The target is an HTH cro/C1-type domain-containing protein from Lactobacillaceae.

Target sequence: MQYTEDLFRKNLFDAVVESNLSNAEIARRIDVSRSTITKWLKGVSSPTQSKIIHIARTLNKEPSWFFIDHSVNQAQIANLNQAQLLIANTIDPAISEEDLKQILTYIRFVQDKQGQADS

Starting binder, a 64-residue minibinder: MSKLDKLKEEKRRFERLAAILLRIIAIAAKQGNEKLYEEAMNIHIDIQNILDDLEEAIKKEEAS

Structure prediction before any mutation:
Amino acid sequence: MQYTEDLFRKNLFDAVVESNLSNAEIARRIDVSRSTITKWLKGVSSPTQSKIIHIARTLNKEPSWFFIDHSVNQAQIANLNQAQLLIANTIDPAISEEDLKQILTYIRFVQDKQGQADS
Amino acid sequence: MSKLDKLKEEKRRFERLAAILLRIIAIAAKQGNEKLYEEAMNIHIDIQNILDDLEEAIKKEEAS
Repeated sequence: MQYTEDLFRKNLFDAVVESNLSNAEIARRIDVSRSTITKWLKGVSSPTQSKIIHIARTLNKEPSWFFIDHSVNQAQIANLNQAQLLIANTIDPAISEEDLKQILTYIRFVQDKQGQADS
Repeated sequence: MSKLDKLKEEKRRFERLAAILLRIIAIAAKQGNEKLYEEAMNIHIDIQNILDDLEEAIKKEEAS
């Protein structure tokens, strides 16, 4: 079972969101590239033990925090604003995979448009 | 519309999309929908990097 790598990645994502730091700022503080942060968050690569200690310090967590299952601690969801809650309540729990793919496709389309404008 | 105005409008648009994705991630987590969770999380990460680039561009434009 690969619980440790998947658990670390999900906890890292949560800690990054909670920190309100940009990926660029986190990368600067840990002394890695922004692409390295992205690879860690997407599970493409894993940080070394020494990098985990530095990540923990930067994000105000104990290193062990990243290896504890926090799935029952959903307090961050409760802090969503009313507009976010309205959108979430609009999404049918039985939403088809097809409809969800349309939402994700629109988001990716906007991302491609932004990347094209920057090149 | 000025270049700065366009950049700020794009930033607001991506901020709204990021907020929607956080809610989708939360719903997927409650449902145990691992595929949706992973896809939404990956897109949110990409959007955060776009927001970083937009913030840098806005700062450059304001400084010029």

Every structure and binding outcome described here is computed, not measured.

## Variant 1: positions 41 and 52

Problem: With phenylalanine in place of the binder's Met41 and valine in place of Asp52, does predicted binding retain, exceed or fall short of the starting level?

Solution: It falls short. In the parent (the best design so far), Met41 packs against target Arg9 and Phe13, while Asp52 forms a salt bridge with target Arg34 and hydrogen-bonds to the backbone of target Ala24. Valine can do neither of aspartate's jobs, but the variant has no reliable pose, and either mutation could be responsible.

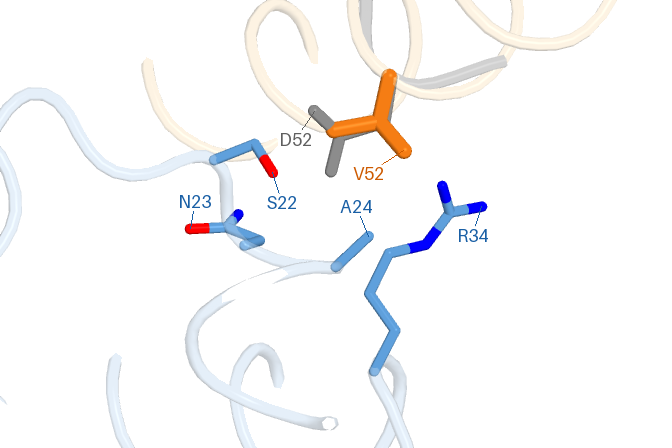
Valine in place of Asp52, overlaid on the parent's pose near target Ala24 and Arg34, with the old side chain gray, the new one orange and target residues blue. Dashes in these pictures mark polar contacts in a single prediction; the description keeps to bonds found in a majority of the models.

## Variant 2: position 52

Problem: Does histidine in place of Asp52 undermine the parent's predicted binding?

Solution: Yes, it does. No dependable pose emerges. Histidine lacks a negative charge, so losing the salt bridge to target Arg34 is a likely cause.

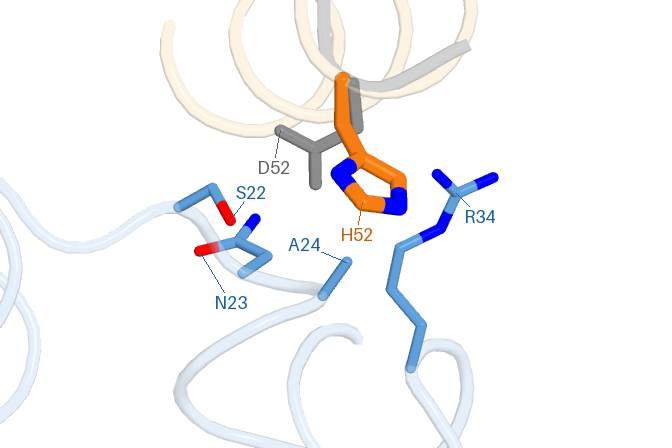
Histidine in place of Asp52, overlaid on the parent's pose near target Ala24 and Arg34.

## Variant 3: position 52

Problem: Would a variant with arginine in place of Asp52 be expected to outcompete the parent?

Solution: No, plausibly it would lose. Its placement is uncertain, but arginine would bring positive charge toward target Arg34. Every replacement so far removes the carboxylate, suggesting that this site prefers an acid.

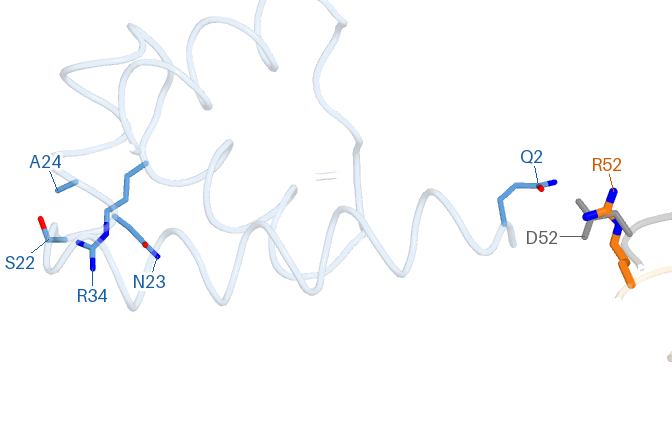
Arginine in place of Asp52, with target Asn23, Ala24 and Arg34.

## Variant 4: positions 26, 27 and 46

Problem: Rate valine in place of Ala26, arginine in place of Ile27 and glutamate in place of Asp46 as a joint modification.

Solution: Harmful to predicted binding, most likely. On the parent's first helix, Ala26 has no steady target contact and Ile27 rests against target Ile91. On the second, Asp46 pairs with target Lys42. Arginine is less hydrophobic and glutamate reaches farther, but without a trustworthy pose the cause stays open.

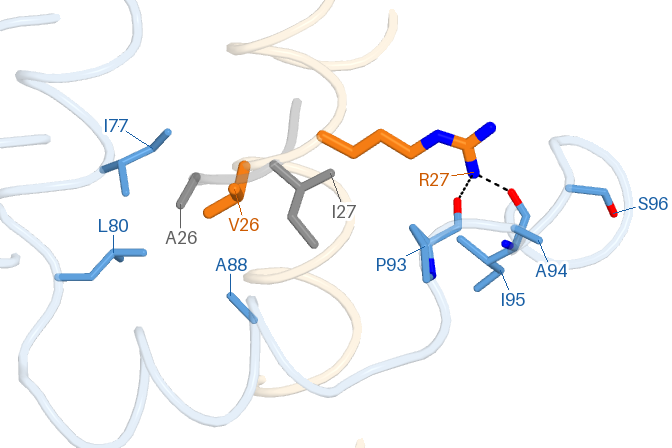
Arginine in place of Ile27 and valine in place of Ala26, with target Leu80, Pro93 and Ile95.

## Variant 5: position 41

Problem: What's the verdict on asparagine in place of Met41?

Solution: Unfavourable, with weaker predicted binding. The binder finds no convincing placement. Short, polar asparagine probably cannot reproduce the packing of methionine's long chain against target Arg9 and Phe13.

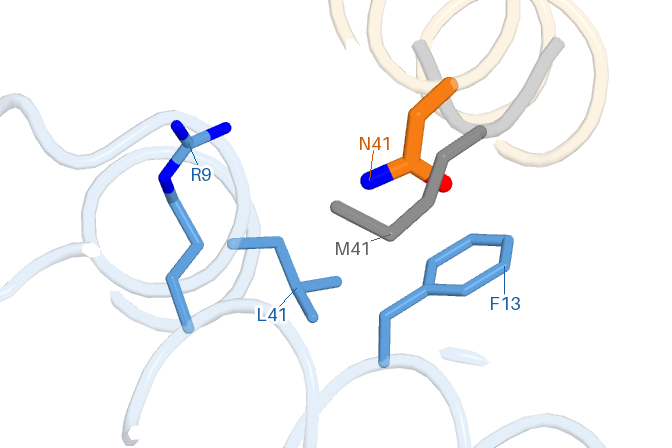
Asparagine in place of Met41, with target Arg9, Phe13 and Leu41.

## Variant 6: positions 38 and 41

Problem: State how aspartate in place of Glu38 and lysine in place of Met41 alter the interaction.

Solution: The predicted interaction is enhanced. The shorter Asp38 keeps the salt bridge to target Arg9 and no longer crowds the like-charged target Asp6. Lys41 still packs against target Phe13, probably because its chain is long and flexible like methionine's, though its charge lies near Arg9. Neither mutation can be credited alone, and both carry forward.

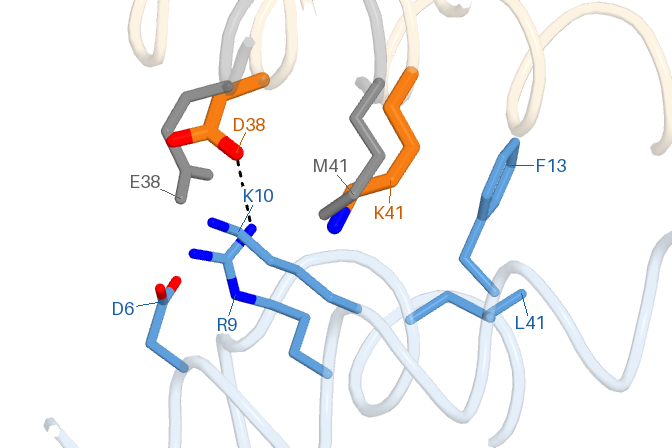
Lysine in place of Met41 and aspartate in place of Glu38, with target Asp6, Arg9 and Phe13.

## Variant 7: position 44

Problem: Determine whether tyrosine in place of His44 retains, exceeds or falls short of the parent's predicted binding.

Solution: It exceeds it. His44, on the second helix, packs against target Phe13, whereas tyrosine also reaches target Val17. The larger ring seems to cover this hydrophobic patch better. The pose shifts, and binder Asn49 gains a hydrogen bond to target Arg34. Tyr44 is kept.

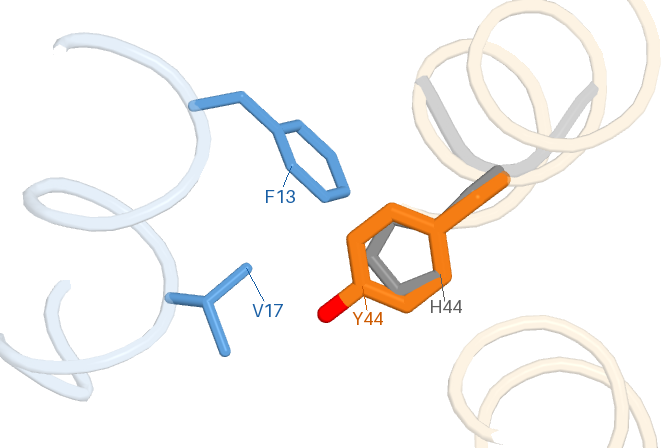
Tyrosine in place of His44, with target Phe13 and Val17 and the old binder overlaid on the new pose.

## Variant 8: position 34

Problem: Does lysine in place of Glu34 undermine what the parent does well?

Solution: Yes, predicted binding suffers. Glu34, early in the second helix, forms a salt bridge with target Lys10. Lysine gives that up and sits near the positive target Arg9, while binder Tyr37 loses its packing against Lys10. These basic target residues appear to favor an acidic partner.

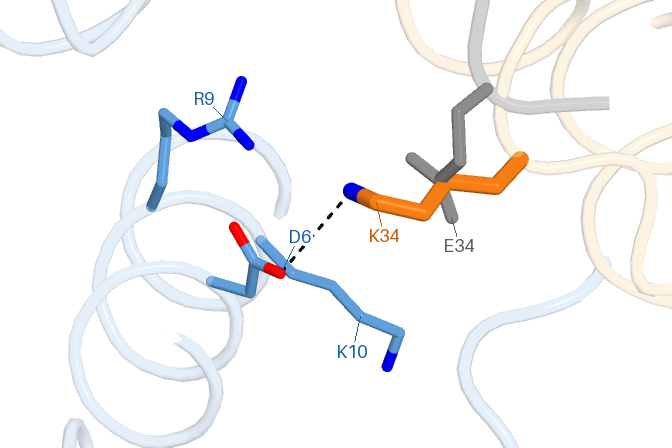
Lysine in place of Glu34, with target Asp6, Arg9 and Lys10.

## Variant 9: position 25

Problem: Would a variant with valine in place of Ile25 be expected to outcompete the parent?

Solution: Yes, plausibly it would. Both side chains pack against target Phe13 from the first helix, so the contacts do not explain the gain. The pose shifts, perhaps because the smaller residue lets the binder settle differently. Val25 joins the parent.

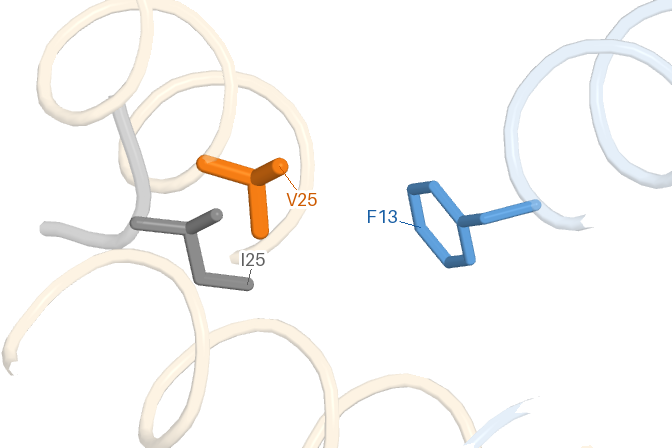
Valine in place of Ile25, with target Phe13.

## Variant 10: positions 10, 23 and 48

Problem: Rate the combination of serine in place of Glu10, isoleucine in place of Arg23 and serine in place of Gln48.

Solution: Beneficial to predicted binding, most likely. Gln48, on the second helix, only grazes target Asn23, whereas the shorter serine hydrogen-bonds to it. Arg23, on the first helix, packs against and hydrogen-bonds to target Thr90, but isoleucine has no steady target contact, and neither does either residue at position 10. As the pose shifts, binder Asp52 loses its packing against target Ala24 and Arg34. The new hydrogen bond may help, though it is not tested alone. All three mutations carry forward.

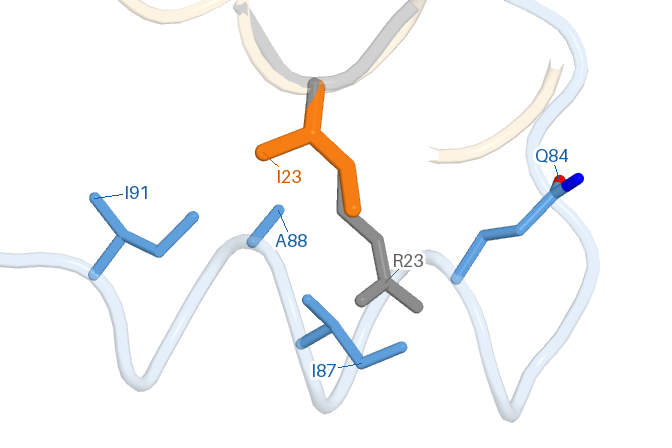
Isoleucine in place of Arg23, with target Gln84, Ile87 and Ile91 and the old binder overlaid on the new pose.

## Variant 11: position 49

Problem: What's the verdict on tryptophan in place of Asn49?

Solution: Unfavourable: predicted binding weakens. Asn49, on the second helix, hydrogen-bonds to target Asn23, Thr38 and, through a backbone contact, Arg34. Tryptophan keeps only the Thr38 bond and packs against target Asn23, Ala24, Arg34 and Ile37.

The binder moves. Its Ile24 and Asp52 gain packing against target Leu100 and Ala24 respectively, but its Ile45 leaves target Thr38, and Asp52 loses the Arg34 salt bridge. Extra bulk apparently cannot repay the lost polar interactions.

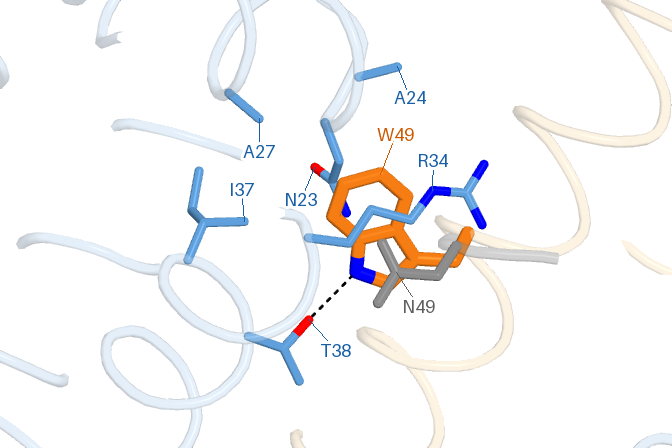
Tryptophan in place of Asn49, with target Asn23, Arg34, Ile37 and Thr38.

## Variant 12: positions 29, 45 and 48

Problem: State how isoleucine in place of Ala29, valine in place of Ile45 and histidine in place of Ser48 alter the interaction.

Solution: The predicted interaction is essentially unaltered. Position 29 stays marginal, brushing target Asn73 and Gln76 instead of Gln74. Val45 keeps target Thr38 and Leu41 but loses Phe13 and Lys42, and His48 gives up the hydrogen bond to target Asn23.

A shifted pose may compensate: binder Ile43 meets target Leu104, Asn49 gains a hydrogen bond to target Arg34, Asp52 packs against target Ala24, and Glu34 escapes target Asp6. The parent stays.

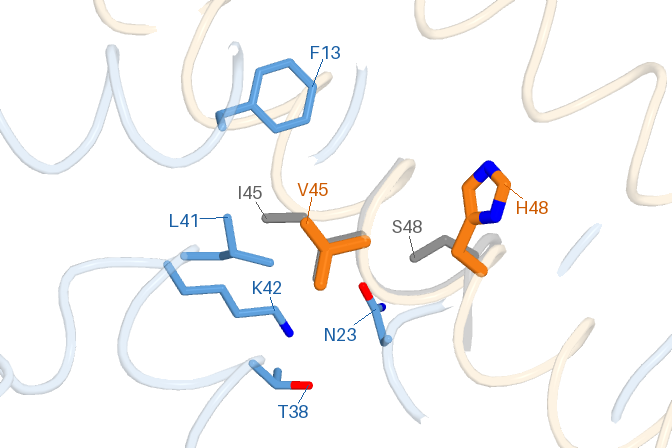
Valine in place of Ile45 and histidine in place of Ser48, with target Phe13, Asn23, Thr38 and Leu41.

## Variant 13: positions 25 and 27

Problem: With methionine in place of Val25 and alanine in place of Ile27, does predicted binding retain, exceed or fall short of the parent's?

Solution: It falls far short. Met25 packs against target Phe13, which Val25 by now only skims. Ala27 brushes target Ile95 and Leu100, where Ile27 has no steady contact. The pose shifts, separating binder Leu22 from target Val17, and binder Glu34 and Tyr37 from target Lys10. The longer methionine may push the binder out of position, though alanine could share the blame.

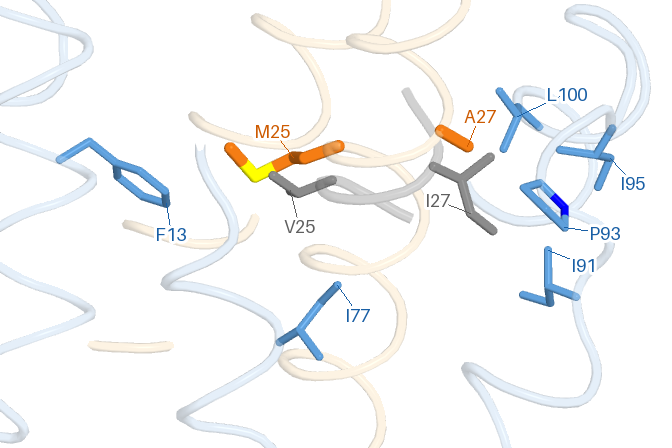
Alanine in place of Ile27 and methionine in place of Val25, with target Phe13, Ile95 and Leu100.

## Variant 14: positions 19 and 40

Problem: Do valine in place of Ala19 and asparagine in place of Ala40 undermine the parent's predicted binding?

Solution: No, the variant keeps pace. Neither alanine touches the target consistently, nor does Asn40. The pose shifts and Val19, on the first helix, packs against target Gln84, apparently to little effect. Neither mutation is adopted.

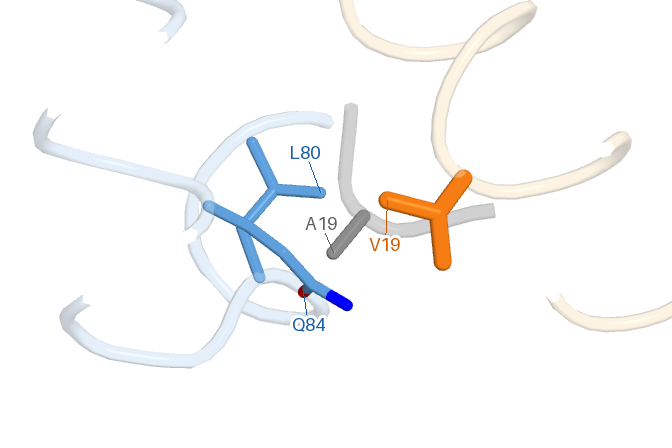
Valine in place of Ala19, with target Leu80 and Gln84.

## Variant 15: positions 27, 33 and 53

Problem: Would a variant with proline in place of Ile27, aspartate in place of Asn33 and tyrosine in place of Asp53 be expected to outcompete the parent?

Solution: No, plausibly it would lose by a wide margin. No credible pose is found. Ile27 and the loop residue Asn33 have no steady target contacts to lose, but proline can disrupt the first helix. Tyrosine cannot preserve Asp53's salt bridge to target Arg34. These possible costs cannot be separated.

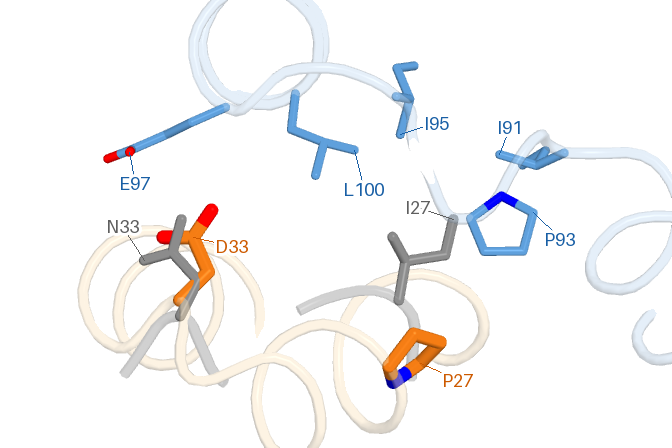
Proline in place of Ile27 and aspartate in place of Asn33, overlaid on the parent's pose near target Ile91, Ile95 and Glu97.

## Variant 16: position 23

Problem: Rate arginine in place of Ile23 as a modification.

Solution: Harmful to predicted binding, most likely. Isoleucine makes no steady target contact, and the restored arginine merely grazes target Leu80. The pose shifts and binder Glu34 leaves the like-charged target Asp6, so the contacts do not explain the decline. Still, this reversal suggests that Ile23 contributes to the gain in variant 10.

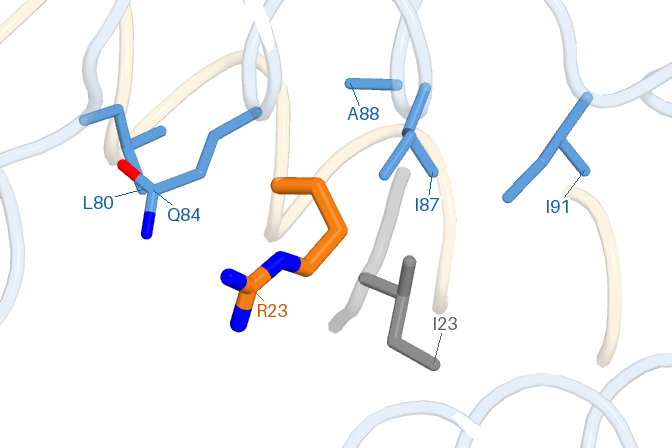
Arginine in place of Ile23, with target Leu80, Gln84 and Ile87.

## The resulting design

Variant 10 is the best overall, with a confidently modelled interface and far better predicted binding than the start. It carries the mutations Ser10, Ile23, Val25, Asp38, Lys41, Tyr44 and Ser48.

Final sequence: MSKLDKLKESKRRFERLAAILLIIVAIAAKQGNEKLYDEAKNIYIDISNILDDLEEAIKKEEAS

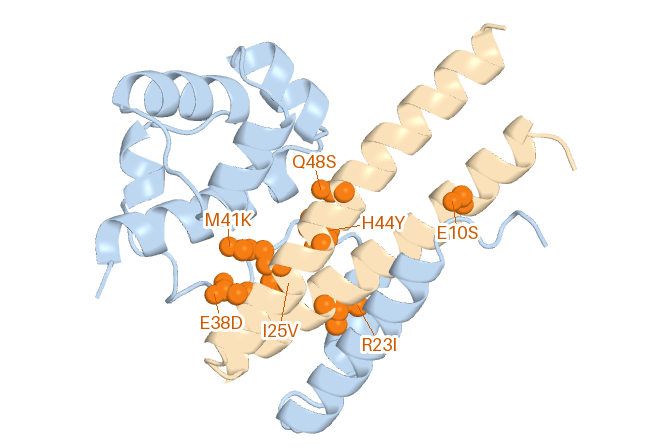
The whole final complex, with the target pale blue, the binder pale orange and side chains that differ from the start as orange spheres.

## What this target wants

The predictions favor hydrophobic cover for target Phe13 and Val17, supplied by binder Leu22 and the large ring of Tyr44. A long, flexible chain at binder position 41 and Ile45 also pack against Phe13, while compact valine suits position 25.

They favor acids facing the target's basic residues: Glu34 for Lys10, Asp38 for Arg9, Asp46 for Lys42, and Asp52 and Asp53 for Arg34. The evidence is most direct at positions 34 and 52. Small polar side chains fit near target Asn23 and Thr38, with Asn49 better supported than Ser48.

The predictions argue against removing the acid at binder position 34 or 52, a short polar residue at 41, a bulky ring at 49 and arginine at 23. Less certainly, they also discourage a long side chain at 25 and proline within the first helix.